A histidine, able both to pack with its ring and to form hydrogen bonds, lies on a strand of dynein light chain, the target of this 82-residue minibinder. All structures and changes in binding described here are a computer's predictions, not experimental observations.

Target sequence: MEPGRSSADLLSPRQAIIKNVDLSEDGQADALLLTAEALTNFHENKDIAHFIKRGFEQKYGGVWHCIAGRDFGTYVTHEATNFIYFYMDGVAVLLYKCG

Starting binder: MIDVIILSDGTVQILPDPSVTSRFEATFDPDTGILEVVEYDANGNIIDSFGFRLSSDDDDEDDYVYAFFGLDDIEIRIRFKQ

A model of the two together, with the target as the first chain:
């Protein structure tokens, strides 16, 4: 067996910590998979957030907002449904449906 | 891109994007760390608002927070001091 177990590392989900959520389990899985793909393909938080937003809109319809960055917390200013707030590899992500 | 800059004295400077027809206003409370951002239409009605608690590790260039929202994919960049 080669050192490093590289095939498992390439296929495994990144480390993710869900902080707060009001989404179906399929929605949660999709958010994490989209974010893992975004982190694989992009370095900048703007590209990461944009990719996740567009992916959710494509799959689920409606208008979604996505915020990506370091060291931010959530503060609810609206009635918040259909949202997920999580960390992946040190990037904090908030994804929620508008309207 | 709408650029939201939180200065060292806690005031917020917003650099508008001429391609964006919405107007944005923001306030930062340095005691709580909460930034609130409000989007207005051309008539002055609130379209949307969001807020979140920022924590900074001081002088770290990675303190940016990015958001995309709305059908126009308006990019907002949030950062501390220039």

That histidine is the target's His65. Beside it, binder strand 6 pairs backbone to backbone with target Cys66 and Ala68, while binder strand 5 pairs with target Gly73. A target helix bearing Lys46, His50, Lys53 and Arg54 flanks the site. Each variant is made from, and compared with, the best design so far, called the parent.

## Variant 1

Problem: What does I34M/G51A/F68W, spread over binder strands 4, 5 and 6, do?

Solution: It is computed to be unfavorable, and the parent stays. Binder Phe68 lies against target Lys46, Ala49, His50 and Lys53 and shares a backbone hydrogen bond with Cys66. Tryptophan loses all of this, perhaps because its ring is too large. Binder Met34 keeps the contact with target Tyr75 and binder Ala51 settles against target Thr77, so F68W is the likeliest cause.

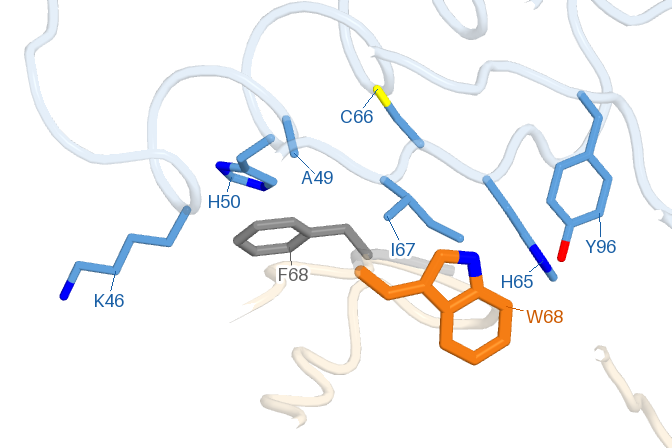
F68W near target Lys46, His50 and Cys66, with the old side chain gray, the new one orange and target residues blue. These views use one predicted model apiece and draw its polar contacts as dashes; only those that persist from model to model count as bonds in the text.

## Variant 2

Problem: How does V65T/G70P, in binder strand 6 and the following loop, fare?

Solution: It is predicted to be strongly deleterious, and no reliable complex emerges. In the parent, binder Val65 rests on target Phe72, and the backbone of binder Gly70 hydrogen-bonds to target Lys53 and His65. Threonine brings a hydroxyl to a nonpolar contact, while proline restricts the backbone and lacks an amide hydrogen. Either could be responsible.

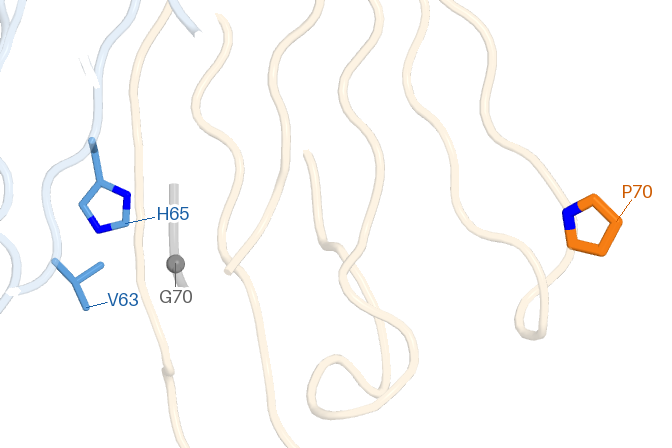
G70P, laid onto the parent's pose, beside target Val63 and His65.

## Variant 3

Problem: What follows from F50Y/D62W/E75Q, in binder strand 5, a loop and strand 7?

Solution: The set is expected to reduce affinity sharply. Binder Phe50 only grazes target Thr77 and Tyr96, binder Glu75 grazes target Lys46, and binder Asp62 has no consistent partner. The variant cannot be placed with confidence, and these light contacts do not explain why.

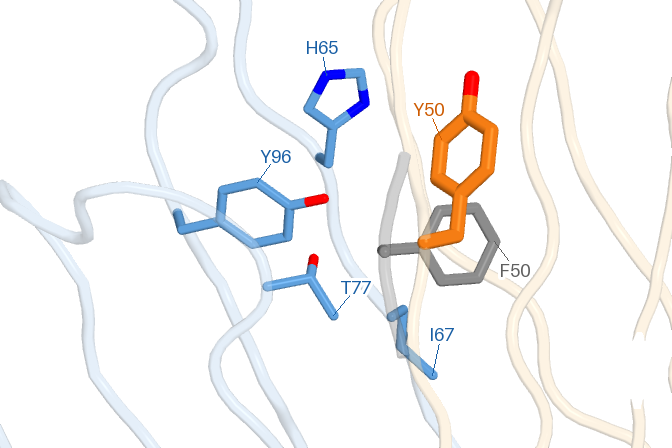
F50Y, overlaid on the parent's pose, with target Ile67, Thr77 and Tyr96.

## Variant 4

Problem: What is the effect of I34Q/R53Q/F69V, in binder strands 4, 5 and 6?

Solution: It is predicted to be beneficial, and this variant becomes the parent. Each position keeps its target partner: binder Gln34 lies on Tyr75, binder Gln53 pairs with Gly73, and binder Val69 meets His65. The contacts therefore leave the gain unexplained, though they show that packing against His65 does not require an aromatic ring.

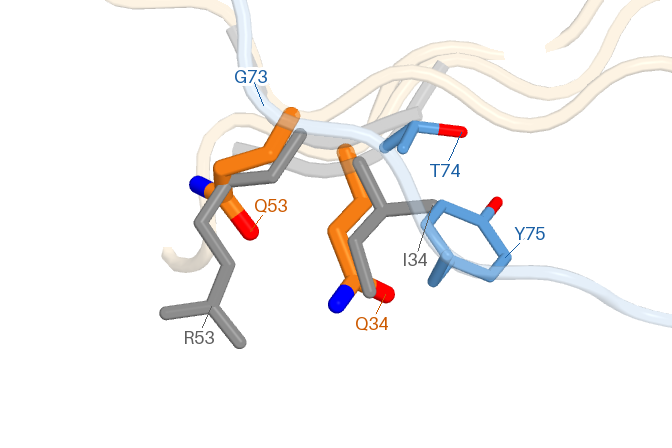
R53Q and I34Q alongside target Gly73, Thr74 and Tyr75.

## Variant 5

Problem: How does the binder respond to D63E/V65I/A67G, in and just before strand 6?

Solution: The combination is computed to be highly unfavorable. Binder Ala67 packs against target Ile67, whereas glycine hardly reaches it. Binder Ile65 still meets target Phe72, and binder Glu63 puts a negative charge near target Asp71. Both the missing methyl group and charge repulsion may contribute.

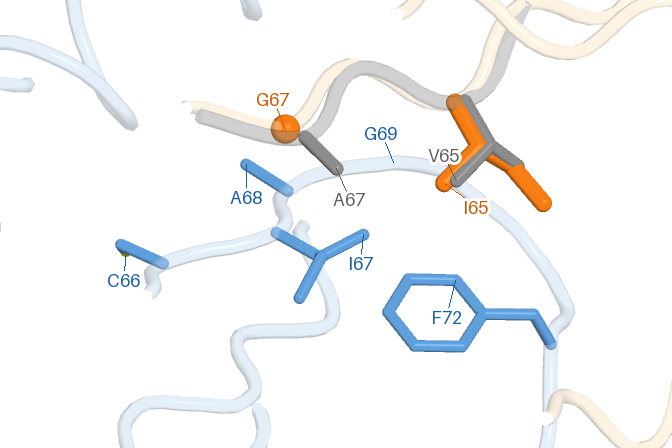
V65I and A67G facing target Cys66, Ile67 and Phe72.

## Variant 6

Problem: What happens with S49E/L54P/F68W, in binder strands 5 and 6?

Solution: These changes are predicted to be very harmful, leaving no dependable pose. The parent's Ser49 and Leu54 touch the target only lightly. However, proline could distort the strand just where binder Gln53 pairs with target Gly73, and tryptophan may again fit poorly against the target helix.

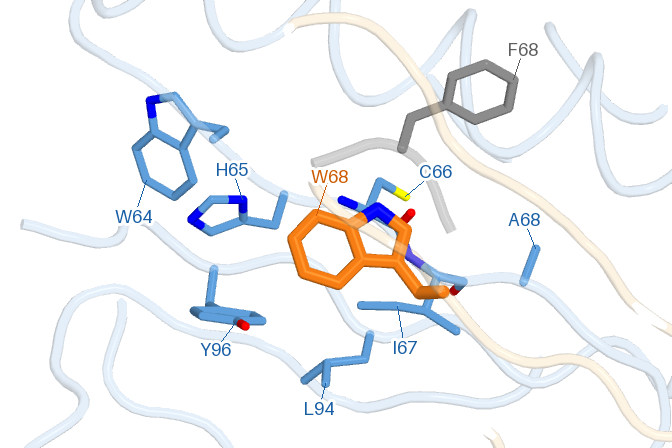
F68W, laid onto the parent's pose, near target His65, Cys66, Ile67 and Tyr96.

## Variant 7

Problem: In the same strands, what does S49E/Q53Y/F68I do?

Solution: It is expected to reduce affinity greatly, and the binder's placement becomes uncertain. The changes add a charge near target Thr77 and His78, put a bulky ring beside target Gly73, and remove the ring that lies on the target helix. Their effects cannot be separated.

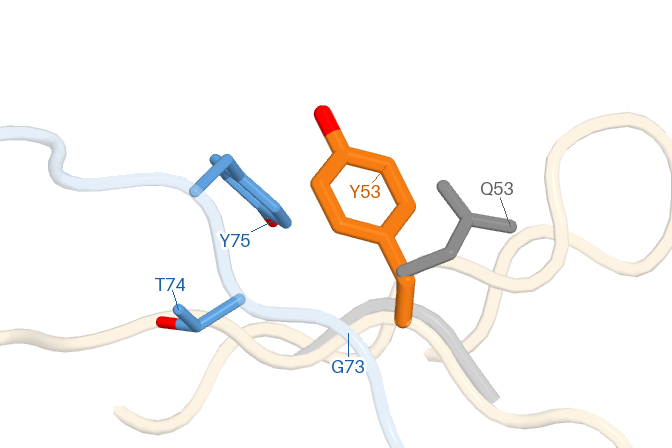
Q53Y, superimposed on the parent's pose, by target Gly73, Thr74 and Tyr75.

## Variant 8

Problem: How does G51V/L71N, in binder strand 5 and the loop after strand 6, compare with the parent?

Solution: The pair is predicted to be severely deleterious. Binder Leu71 makes a hydrophobic contact with target Val63 that polar asparagine mostly gives up. Binder Val51 brushes target Val76 and Thr77, where glycine brushes Thr74 and Tyr75. Binder Phe52 also leaves target Phe72 as binder Gln53 gains target Thr74, suggesting that the added bulk displaces strand 5.

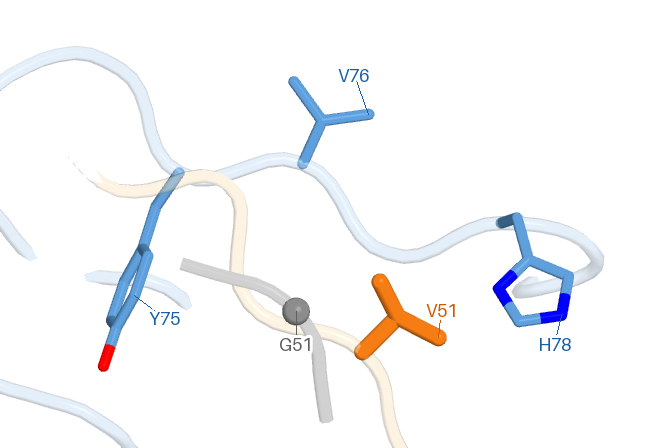
G51V next to target Tyr75, Val76 and His78.

## Variant 9

Problem: What comes of L35K/E75L, in binder strands 4 and 7?

Solution: It is computed to be unfavorable, despite several new contacts. Binder Lys35 gains a backbone hydrogen bond with target Tyr75, binder Leu75 meets target Lys46, and binder Phe50 meets target Ile67. Meanwhile binder Phe52 and Gln53 stop packing against target Phe72 and Gly73, losses that may outweigh the gains.

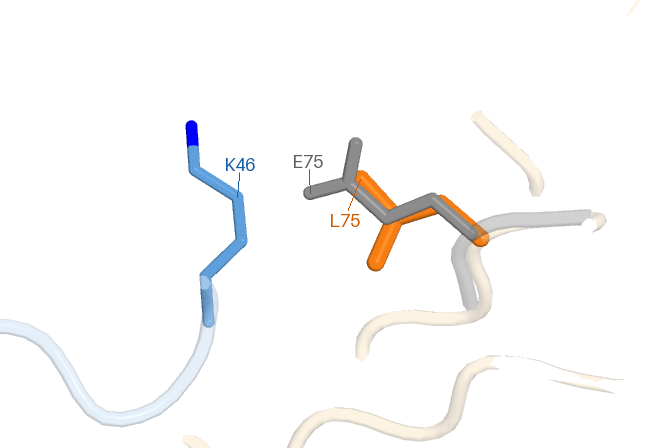
E75L beside target Lys46.

## Variant 10

Problem: What does Q53T/D63P/E75F, in binder strand 5, a loop and strand 7, bring?

Solution: It is predicted to be highly harmful, with no trustworthy pose. Of the residues replaced, only binder Gln53 is firmly engaged, packing and pairing with target Gly73. Threonine might disturb that fit, or proline might reshape the loop leading into strand 6, but neither is tested alone.

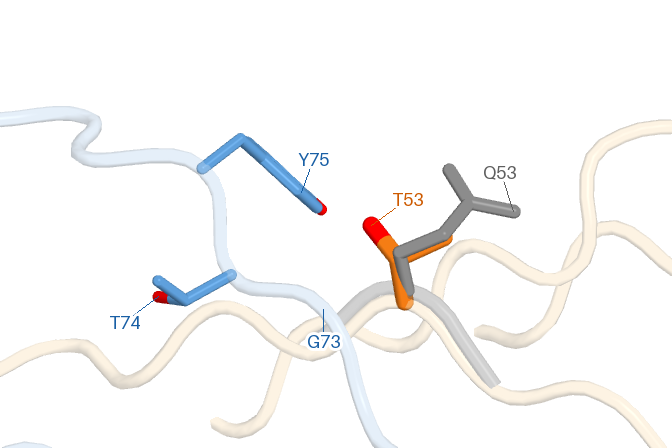
Q53T, laid onto the parent's pose, with target Gly73, Thr74 and Tyr75.

## Variant 11

Problem: How does D48N/V69I, in binder strands 5 and 6, turn out?

Solution: The pair is expected to reduce affinity steeply, and its bound arrangement is unresolved. In the parent, binder Asp48 skims target His65, His78 and Cys98, while binder Val69 rests on that same His65. Both changes are chemically modest, and the contacts do not account for so large an effect.

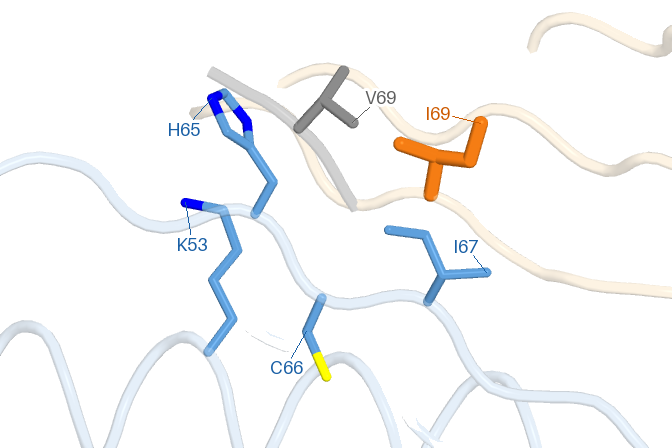
V69I, overlaid on the parent's pose, near target Lys53, His65 and Ile67.

## Variant 12

Problem: What about D48N/V65I, also in binder strands 5 and 6?

Solution: This pair is expected to enhance affinity and is carried forward. Binder Asn48 hydrogen-bonds to target Tyr96, and binder Ile65 keeps the contact with target Phe72 using a larger nonpolar side chain. Either may help offset the lost salt bridge between binder Asp60 and target Arg70. Both changes also occur in earlier rejected variants, so a group's outcome is no verdict on each member.

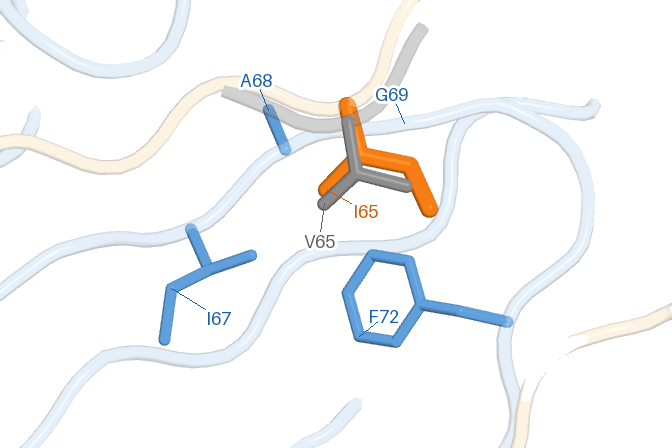
V65I among target Ile67, Ala68, Gly69 and Phe72.

## Variant 13

Problem: What results from F50I/S56I/F68V, in binder strands 5 and 6 and the loop between them?

Solution: It is computed to be strongly unfavorable, and no convincing complex forms. Binder Phe50 now packs against target Ile67 and Tyr96, binder Phe68 covers the target helix, and binder Ser56 has no lasting contact. Shrinking both aromatic residues together plausibly leaves too little packing.

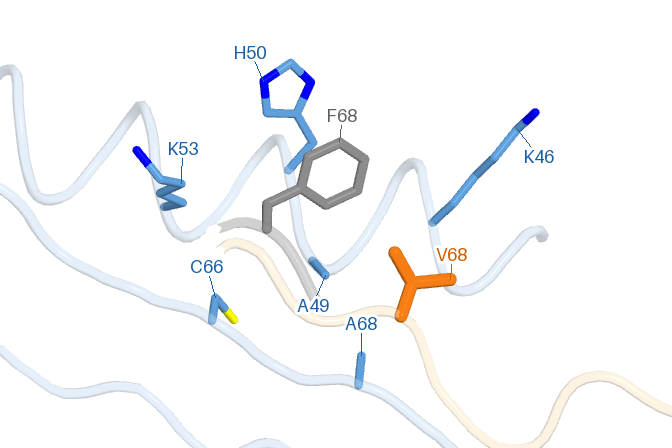
F68V, laid onto the parent's pose, facing target Lys46, Ala49, His50 and Lys53.

## Variant 14

Problem: How does G51Y/I65Y/G70Q, in binder strands 5 and 6 and the next loop, fare?

Solution: The set is predicted to be very deleterious and gives no reliable pose. Binder Gly51 pairs with the backbone of target Tyr75, and binder Gly70 hydrogen-bonds to target Lys53 and His65. Large side chains may obstruct these close approaches, and tyrosine may be too bulky where binder Ile65 meets target Phe72.

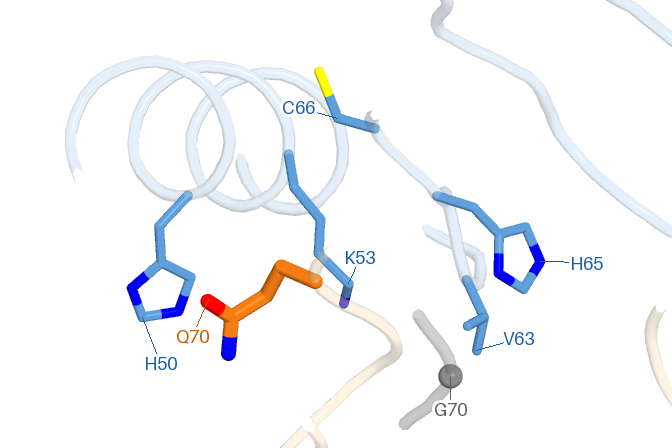
G70Q, superimposed on the parent's pose, near target Lys53, Val63 and His65.

## Variant 15

Problem: What is the effect of L35M/D63Q/Y64K, in binder strand 4 and the loop before strand 6?

Solution: It is predicted to be severely harmful, and the binder shifts on the target. The parent's Asp63 hydrogen-bonds to target Asn45 and forms a salt bridge with target Arg70, and glutamine keeps neither. Binder Lys64 loses tyrosine's light contacts, and binder Met35 merely brushes target Lys46. Making the loop more positive near Arg70 may be the cost.

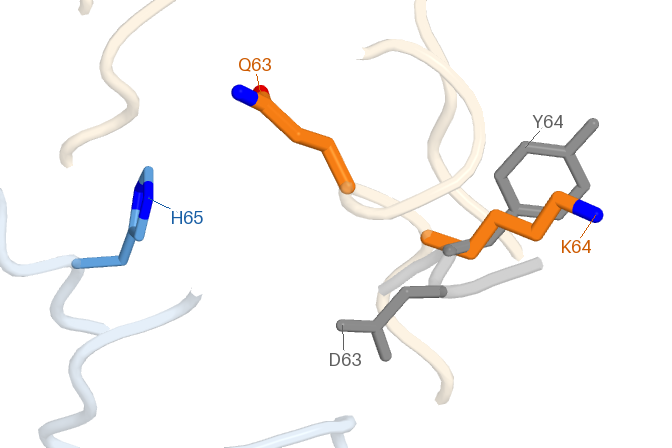
D63Q and Y64K with target His65, the old binder laid onto the new pose.

## Variant 16

Problem: What happens with E36Q/A67G, in binder strands 4 and 6?

Solution: The pair is expected to reduce affinity greatly. Binder position 36 loses only a faint touch on target Thr77, while binder Gly67 again gives up the packing against target Ile67. The repetition points to alanine's methyl group, and perhaps to glycine's flexibility in a strand, although A67G is never tried alone.

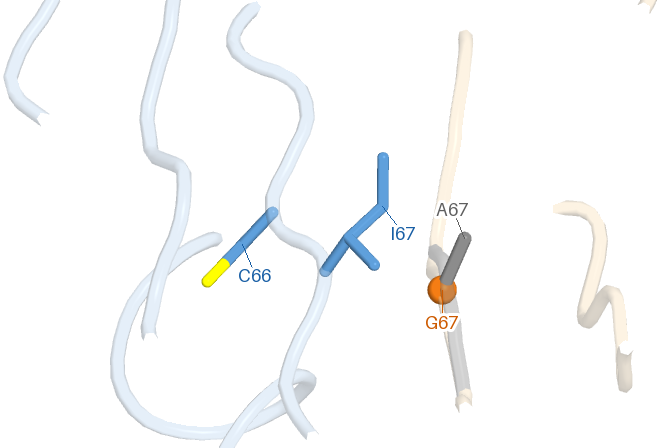
A67G opposite target Cys66 and Ile67.

## Variant 17

Problem: What does Q34I/F52I/D62S, in binder strands 4 and 5 and a loop, do?

Solution: It is computed to be favorable, making this variant the parent. Binder position 34 returns to isoleucine, still on target Tyr75. Binder Ile52 keeps phenylalanine's contact with target Phe72 but not with Thr74, and binder position 62 remains without a regular partner. Isoleucine suits both strands and aromatic neighbors, which may help, but no new contact explains the gain.

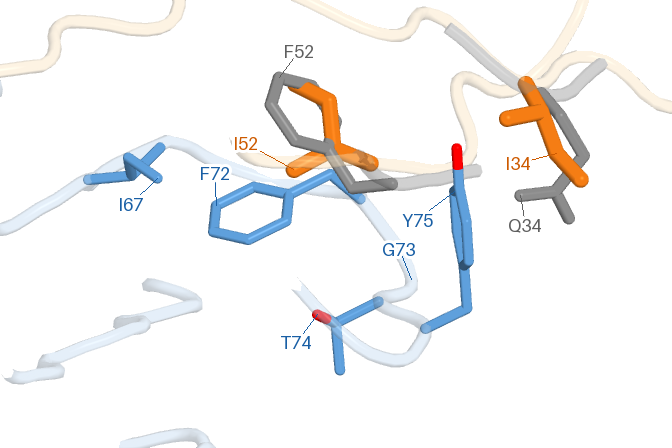
F52I and Q34I beside target Phe72, Thr74 and Tyr75.

## Variant 18

Problem: How does F50I/F68V, in binder strands 5 and 6, compare with this parent?

Solution: It is predicted to be strongly deleterious, with the binder's position left in doubt. The rings that meet target Ile67 and Tyr96 and the target helix are both removed, as in variant 13. The pair thus does its damage without S56I, though each member's share is unknown.

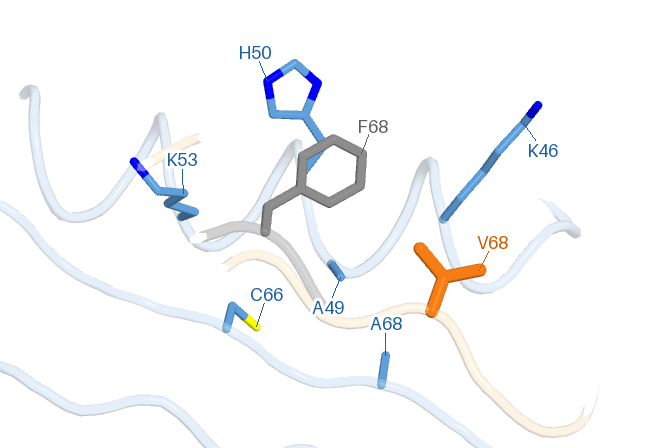
F68V, overlaid on the parent's pose, with target Ala49, His50, Lys53 and Cys66.

## Variant 19

Problem: What follows from S49Q/F68V/V69I, in the same two strands?

Solution: It is predicted to be neutral, so the parent is kept. Binder Val68 loses target Lys46 but retains Ala49, His50, Lys53 and the Cys66 pairing. Binder Glu75 engages target Lys46 and His50, possibly compensating, while binder Asp73 loses its hydrogen bond to His50. Binder Gln49 trades a backbone hydrogen bond with target Tyr96 for packing against Thr77, and binder Ile69 stays on target His65. Since F68V is tolerated here, variants 13 and 18 probably suffer from F50I or from losing both rings at once.

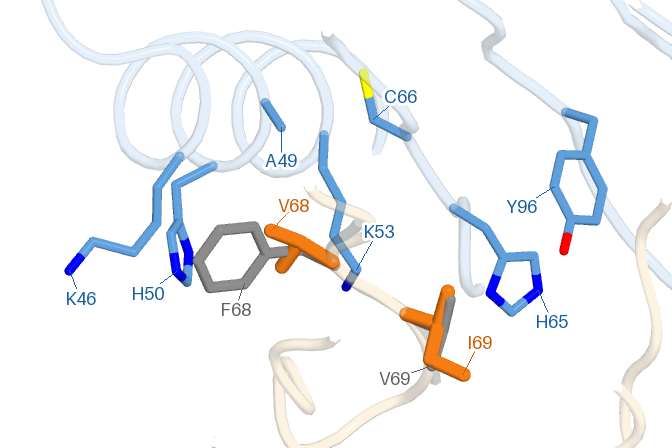
F68V and V69I near target Lys46, His50, Lys53 and His65.

## What the target asks of a binder

The best design is variant 17, which is computed to be far more favorable than the start and differs from it by D48N/F52I/R53Q/D62S/V65I/F69V.

Final binder: MIDVIILSDGTVQILPDPSVTSRFEATFDPDTGILEVVEYDANGNIINSFGIQLSSDDDDESDYIYAFVGLDDIEIRIRFKQ

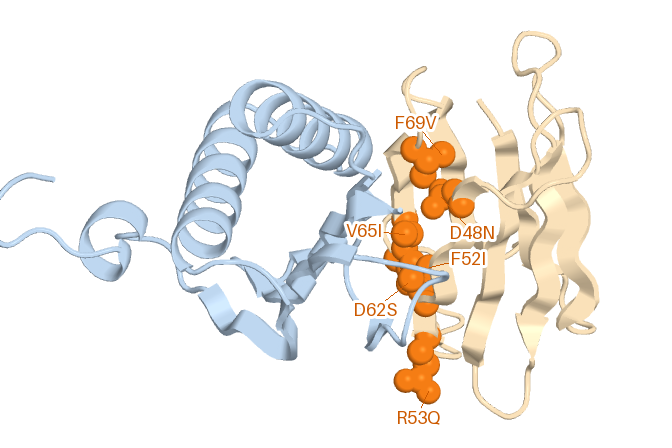
The final complex, with the target pale blue, the binder pale orange and side chains that differ from the start as orange spheres.

The predictions favor a binder anchored by backbone pairing: binder Tyr66 and Phe68 with target Ala68 and Cys66, and binder Gln53 with target Gly73. Around this frame they favor nonpolar side chains of fitting size. Binder Phe50 and Ala67 cover target Ile67, binder isoleucines 52 and 65 meet target Phe72, and binder Ile34, Val69 and Leu71 rest on target Tyr75, His65 and Val63, respectively. Against the target helix, phenylalanine suits binder position 68, with valine tolerated in one setting.

At the edges, the favored designs place binder Asn48 by target Tyr96, keep binder Asp73 salt-bridged to target Lys53 and Arg54, and retain binder Asp63 in its loop.

The predictions disfavor variants that replace binder Gly51 or Gly70, trim binder Ala67 to glycine, put tryptophan at position 68, remove the rings at 50 and 68 together, or bring proline into or near the pairing strands. Because every change is tested alongside others, these preferences are inferences, and they are firmest where a pattern repeats.